Antibody variants against ribonuclease VapC

The target is ribonuclease VapC: MVIDTSSLICILLGEPEAEQYAQRLAESEINVMSAVTWLETLLVITARRGDVGRESLAELLDLVGIVIVPVDAELAQIAYRAWLTYGKGRHPAGLNFGDCFSYALAKHRHEPLLFKGNDFSQTDILMTS

The starting antibody Fv, numbered sequentially along each chain, is: VH: QVQLQESGPGLVKPSETLSLTCTVSGFFSNNDPWHWVRQAPGKGLEWLGVIFLAGITKYNTPFTSRLTISVDTSKNQFSLKLSSVTAADTAVYYCARSRDLAFDHWGQGTLVTVSS VL: EIVLTQSPDFQSVTPKEKVTITCRASQSVGTNLHWYQQKPDQSPKLLIKHASTLVSGIPSRFSGSGSGTDFTLTINSLEAEDAATYYCQQQTNGQSTFGQGTKLEIK

Structure prediction before any mutation:
Amino acid sequence: MVIDTSSLICILLGEPEAEQYAQRLAESEINVMSAVTWLETLLVITARRGDVGRESLAELLDLVGIVIVPVDAELAQIAYRAWLTYGKGRHPAGLNFGDCFSYALAKHRHEPLLFKGNDFSQTDILMTS
Amino acid sequence: QVQLQESGPGLVKPSETLSLTCTVSGFFSNNDPWHWVRQAPGKGLEWLGVIFLAGITKYNTPFTSRLTISVDTSKNQFSLKLSSVTAADTAVYYCARSRDLAFDHWGQGTLVTVSS
Amino acid sequence: EIVLTQSPDFQSVTPKEKVTITCRASQSVGTNLHWYQQKPDQSPKLLIKHASTLVSGIPSRFSGSGSGTDFTLTINSLEAEDAATYYCQQQTNGQSTFGQGTKLEIK
């Protein structure tokens, strides 16, 4: 299962859906995210919670076994094509820079994406049930 | 300043359930991982399990079928239940918090004896 | 499962001496290896985190080194209050393990 920033932020900030997202992560045997998605999550949680947020993210990644996948040119090309099709200002899905890498990793691996919000639901991405 | 305190029965009969509570005073956060660690008399430290955030739990593999860790955020407490105990479960039980994968705060420990 | 093996199990030491305790992991843990001191009838106390980072309030005579599988705790100029049992610990994929412990006694 591919993990978007929105899912981890939901858990880390204790949003109303946090328990549902945590359960889905615990049920999945293999969880991955791109290095770009990891950086985005670090920036968001550090801006909101400082070093405590960064430490909580490290613990969460360890506990649920999220693997960070490197980004190469192939993945970046898939992310660019995702932006052409679903990008902000081009499509109602309105994918931003980070969203495009979550999308690209899920497409490249042929795996469902775990996310929060409506953006990816307006794309052809496989969703978790 | 975080302080942890274990509480519960000091004596438990074989085959029954060992039940302990850790009360956290000072700063309590759902974002901190809360652990149980035990130490049999004269032996080393043995990690039992952890609860983190919205109820994410991990248990040491031998304990998966017998161990339950839960949290009550309204009381700033987390709890241990270990079922079907034997004399091998006699130990000092510690609650602990981790930050950045290290245990930076520990309770005082409570001795639980499993005996008829 | 990652096994941590400490050496020695026991050491009798003279004050002011340099003491070295080792911890070997069965698999690489990077720098995610931590050291604890436990005095009799007390809870463990974190000394060193992430192989080499001294915790605030811990005396500077304590230091740690290593990465991967081989780690060392050093006490430079041992004090009488350093008589204790020392443990290494790691956590990987949500599983935490401790070394078997190293007991230091004062001669």

Every structure and outcome here comes from computational prediction, and nothing has been measured in a lab.

What does VH A54Y do in CDR-H2? The mutant is a better predicted binder and becomes the template, the design on which further replacements are made. Tyrosine rests against target A18 and E19, as alanine does, while VH N31 and F52 lose contacts with target S56. These changes do not explain the gain.

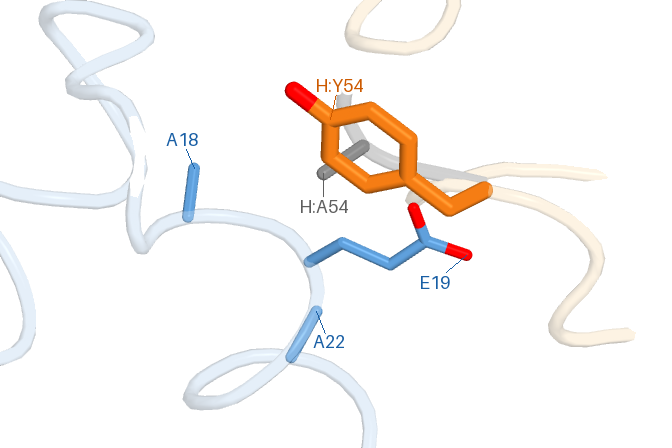
VH A54Y beside target A18, E19 and A22, with the old side chain gray, the new one orange and target residues blue. These views use one predicted model apiece and draw its polar contacts as dashes; the text counts only contacts that most of the models share.

What happens when VH P33N, VH V50L and VL Q91R come together? Predicted affinity rises, and all three enter the template. VL R91 trades a hydrogen bond to target D62 for salt bridges to both E59 and D62. VH N33 hydrogen-bonds to target E59, and VH L50 meets target L63, which valine only grazes. A positive charge suits this acidic patch, but no single replacement can take the credit.

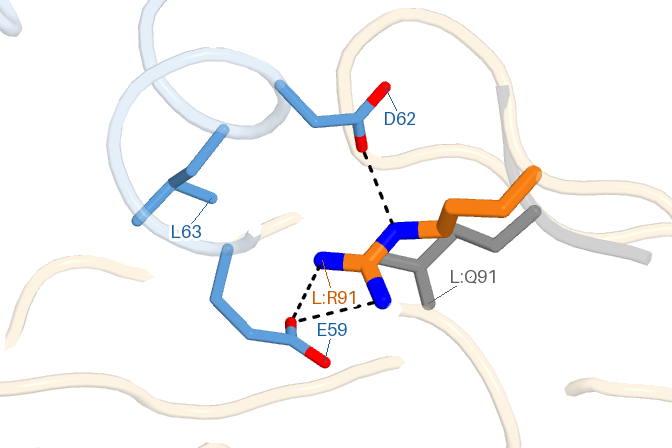
VL Q91R with target E59, D62 and L63.

How does VH Y54L fare? It scores level with the template, which keeps tyrosine. Leucine still lies against target A18 and A22 but loses the contacts with E19 and Q23, so those two appear dispensable.

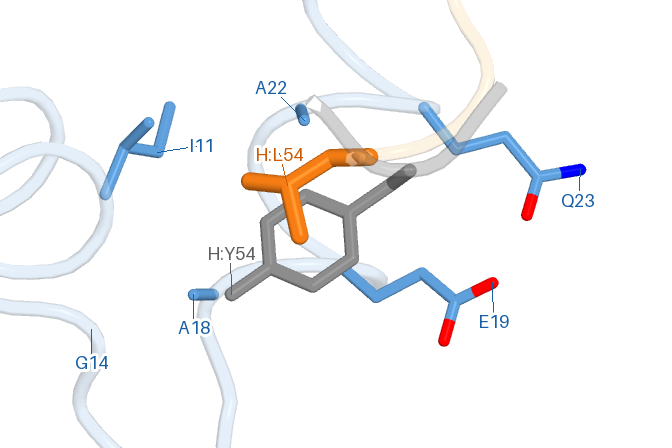
VH Y54L near target A18, E19, A22 and Q23.

What about VH L53F, next door? This mutant scores above the template and takes its place. Neither residue holds a lasting contact with the target, and VH N33 eases away from target E59, so the contacts offer no clear reason.

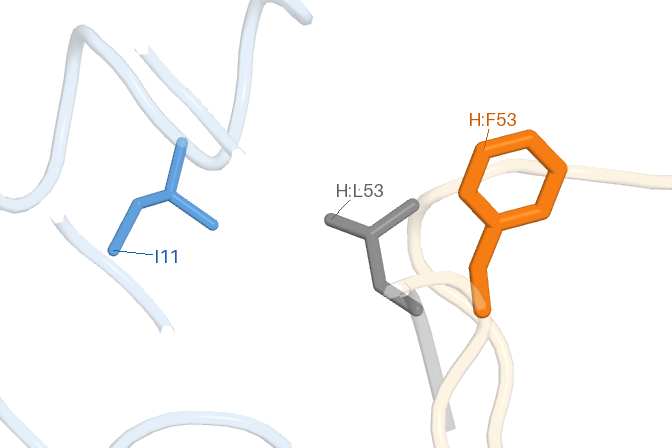
VH L53F near target I11.

What follows from VH N31I, VH L101D and VL N93D? Predicted affinity falls, and the template stays. VH I31 cannot make asparagine's hydrogen bond to the target L12 backbone. VH D101 brings negative charge close to target E59 and D62, and VL D93 adds more beside D62. The salt bridge from VH D100 to target R54 also goes. Repulsion is a plausible cause, though the three effects cannot be separated.

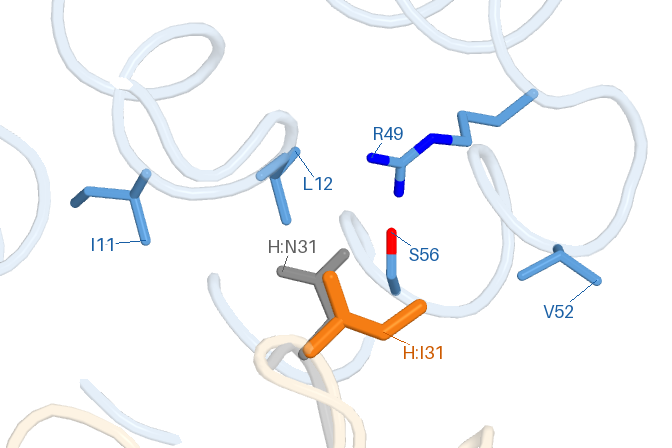
VH N31I near target I11, L12 and S56.

How does VH F52A compare? Predicted affinity is about the same, and phenylalanine is retained. Its ring lies against target I11, L60 and L63, whereas alanine scarcely reaches L63. Neighbouring VH F53 picks up contacts with target L12 and E59, which may compensate.

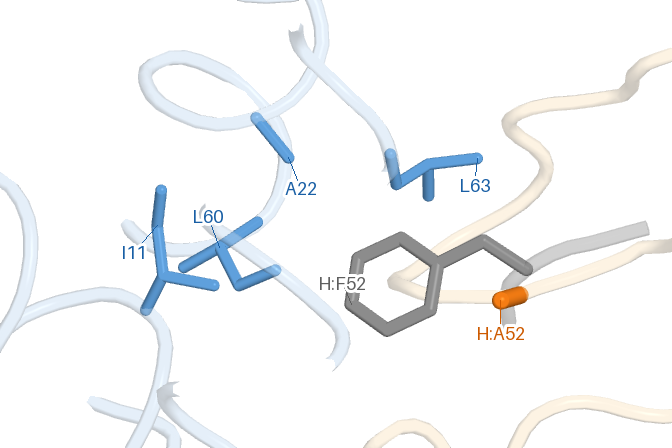
VH F52A with target I11, A22, L60 and L63.

What is the effect of VH S98V in CDR-H3? The mutant is a far poorer predicted binder and is set aside. Serine's hydroxyl hydrogen-bonds to target E59, while valine has no hydroxyl and makes only glancing contact. Farther off, VH N31 loses its hold on target L12, and VH F52 leaves target I11. A small polar side chain here probably both satisfies the carboxylate and helps seat the nearby loops.

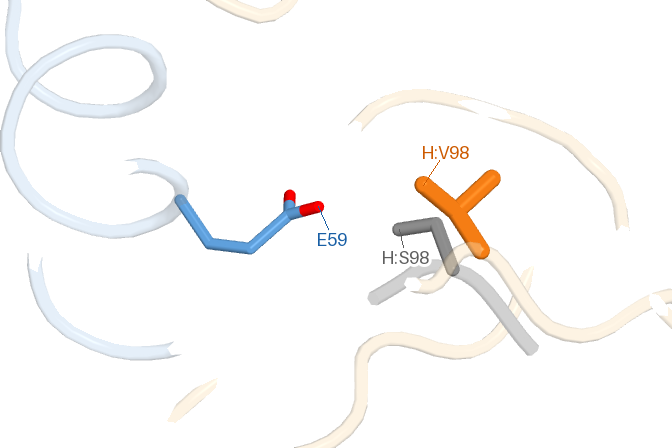
VH S98V beside target E59.

What does VH N33Y bring? Predicted affinity holds steady, so the template is unchanged. Asparagine in the current template only brushes target E59 and L63. Tyrosine presses against both and hydrogen-bonds to the target L60 backbone, showing that added contacts need not improve a prediction.

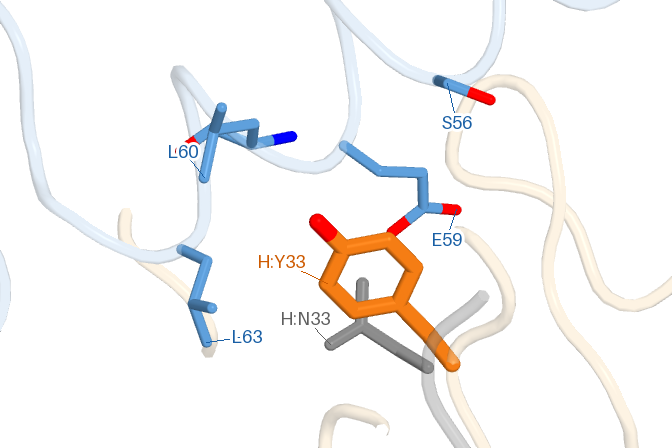
VH N33Y with target S56, E59, L60 and L63.

How do VH I56K, VH D100Q and VL R91Q act together? The mutant scores far below the template and is dropped. VL Q91 lacks the salt bridges to target E59 and D62. VH Q100 loses the one to target R54, though it hydrogen-bonds to S56 and E59. VH K56 gives up isoleucine's contacts with target A22 and L63 while bonding to the A26 backbone. The antibody also shifts on the target. Lost charge pairing likely contributes, but its share is unknown.

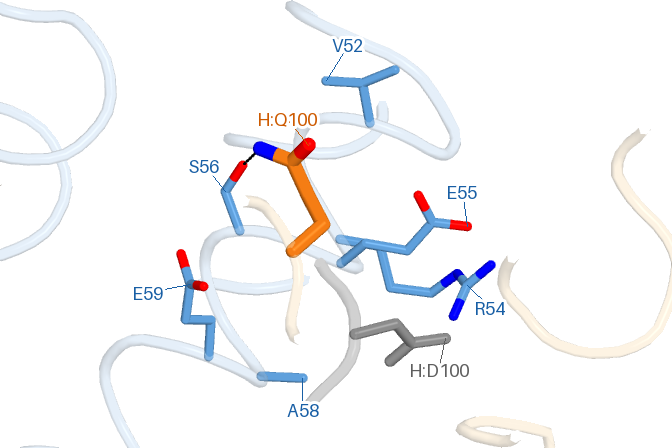
VH D100Q near target R54, E55, S56 and E59.

What happens with VH F52V? It is about as good a predicted binder as the template, which stays. Valine gives up the ring's contacts with target I11 and L60 and just skims L63. Taken with the alanine mutant, this suggests the ring is optional despite its reach.

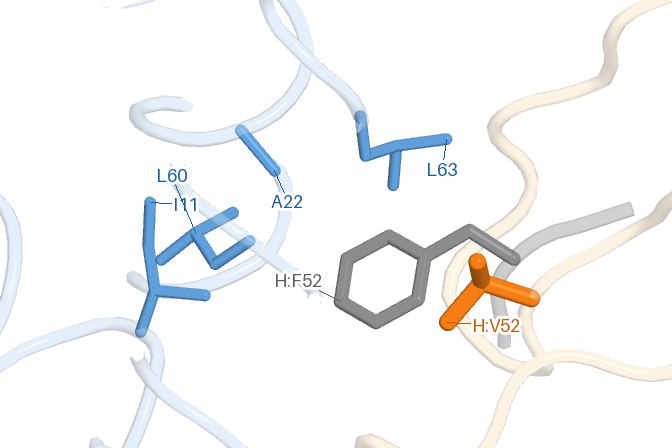
VH F52V with target I11, A22, L60 and L63.

What comes of VH N31F, VH N33V and VL R91N? Predicted affinity falls sharply, and none is kept. VH F31 touches target L12 and G14 without the hydrogen bond to L12, and VH V33 sits against target E59. The short, neutral VL N91 cannot form arginine's salt bridges. Both mutants that remove VL R91 do very poorly, which hints at its importance, although each carries other replacements.

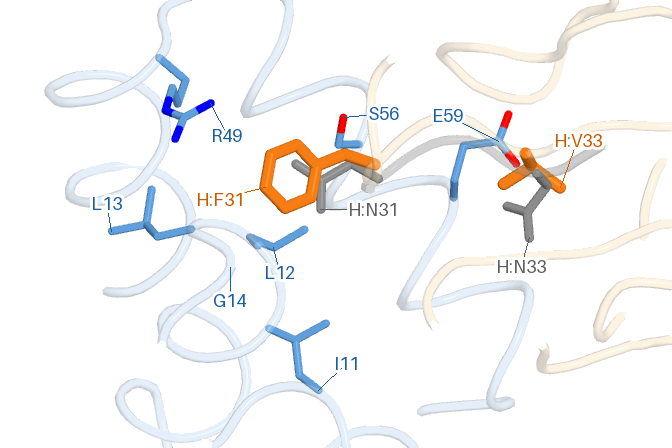
VH N31F and N33V near target L12, G14, S56 and E59.

Where do VH N30S, VH Y54L and VH D104A leave the design? It scores below the template, which is retained. VH position 30 loses its faint contact with target I11 through G14. VH L54 now has no stable target contact, unlike when it is introduced alone, and VH position 104 has none before or after. Since Y54L alone is tolerated, the other replacements or the combination may disturb loop shape.

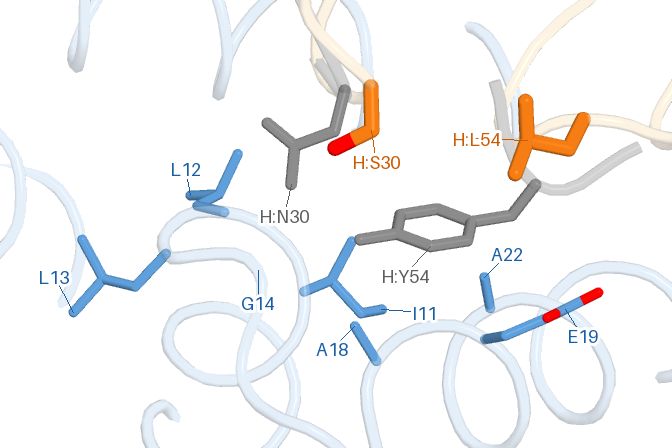
VH Y54L and N30S near target L12, G14, A18, E19 and A22.

What does VL N93F do in CDR-L3? Predicted affinity hardly moves, and asparagine stays. The hydrogen bond to target D62 comes from this residue's backbone, so it survives the replacement. The ring's new contact with target G65 brings no evident benefit.

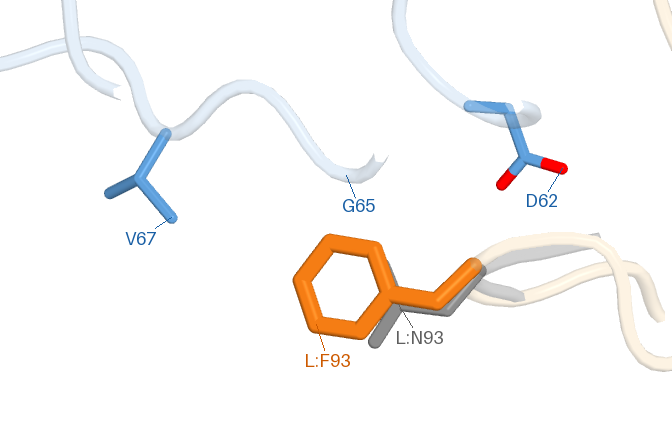
VL N93F with target D62, G65 and V67.

How does VH N31F fare on its own? It is a poorer predicted binder and is not carried forward. Phenylalanine spreads over target L12, L13 and G14, but loses the S56 contact and the hydrogen bond to the L12 backbone. That bond seems worth more than added nonpolar surface, consistent with the combined mutants carrying VH I31 or F31.

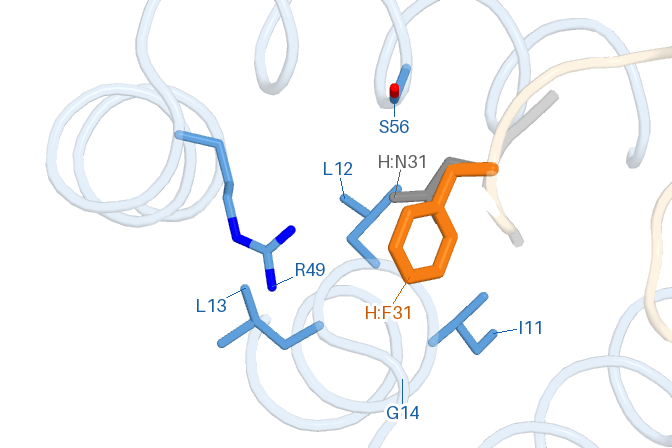
VH N31F near target L12, L13, G14 and S56.

What about VH G55N? The mutant scores on a par with the template, which keeps glycine. Glycine is only marginally in touch with target Q23, and asparagine similarly with E19 and Q23. VH Y54 gains a contact with target I11, to no apparent effect.

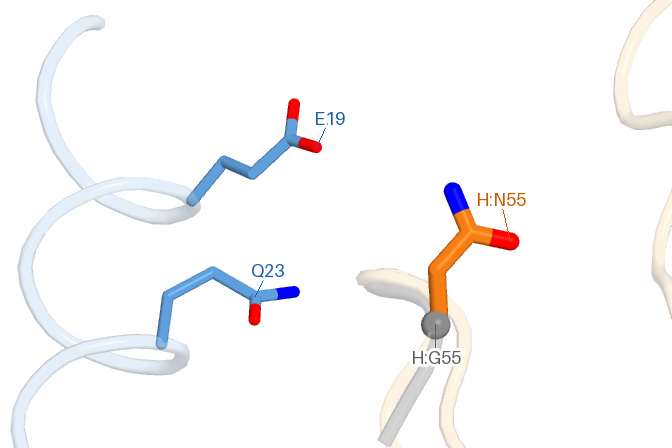
VH G55N beside target E19 and Q23.

Which design comes out best overall? It is the template carrying VH P33N, V50L, L53F and A54Y with VL Q91R. It is a far better predicted binder than the start, and its interface is modelled with confidence.

Its sequence is: VH: QVQLQESGPGLVKPSETLSLTCTVSGFFSNNDNWHWVRQAPGKGLEWLGLIFFYGITKYNTPFTSRLTISVDTSKNQFSLKLSSVTAADTAVYYCARSRDLAFDHWGQGTLVTVSS VL: EIVLTQSPDFQSVTPKEKVTITCRASQSVGTNLHWYQQKPDQSPKLLIKHASTLVSGIPSRFSGSGSGTDFTLTINSLEAEDAATYYCQQRTNGQSTFGQGTKLEIK

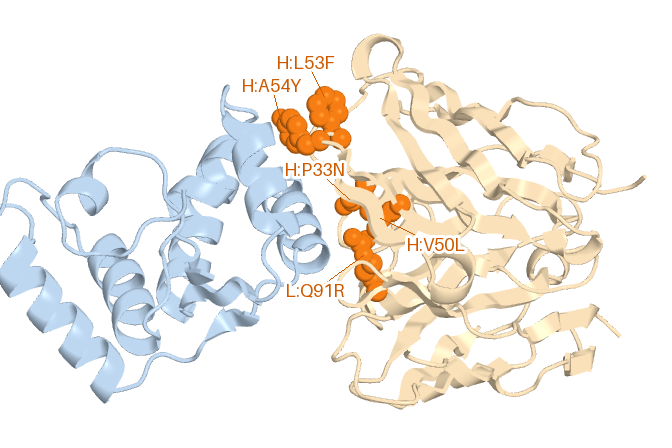
The whole final complex, with the target pale blue, the binder pale orange and the side chains that differ from the start as orange spheres.

What, then, does this target want from a binder? The predictions favor polar and positive partners for the acidic pair E59 and D62 on a target helix: a small hydroxyl at VH S98 and, judging from combined mutants, arginine at VL 91. The backbones of VH R99, VH L101, VL N93 and VL G94 add hydrogen bonds to the same pair. They also favor a hydrogen-bonding side chain at VH N31, facing the target L12 backbone. VH D100 pairs with target R54, though it is never tested alone.

Around these polar contacts, the predictions favor tyrosine or leucine over alanine at VH 54, against target A18 and A22, and phenylalanine over leucine at VH 53. Nonpolar VH L50 and I56 cover target L63, with their separate contributions unknown. VH 33, 52 and 55 and VL 93 tolerate the single replacements tried. The predictions argue against nonpolar side chains at VH 31 or 98, and against combinations that remove the salt bridges or put acidic residues beside target E59 and D62.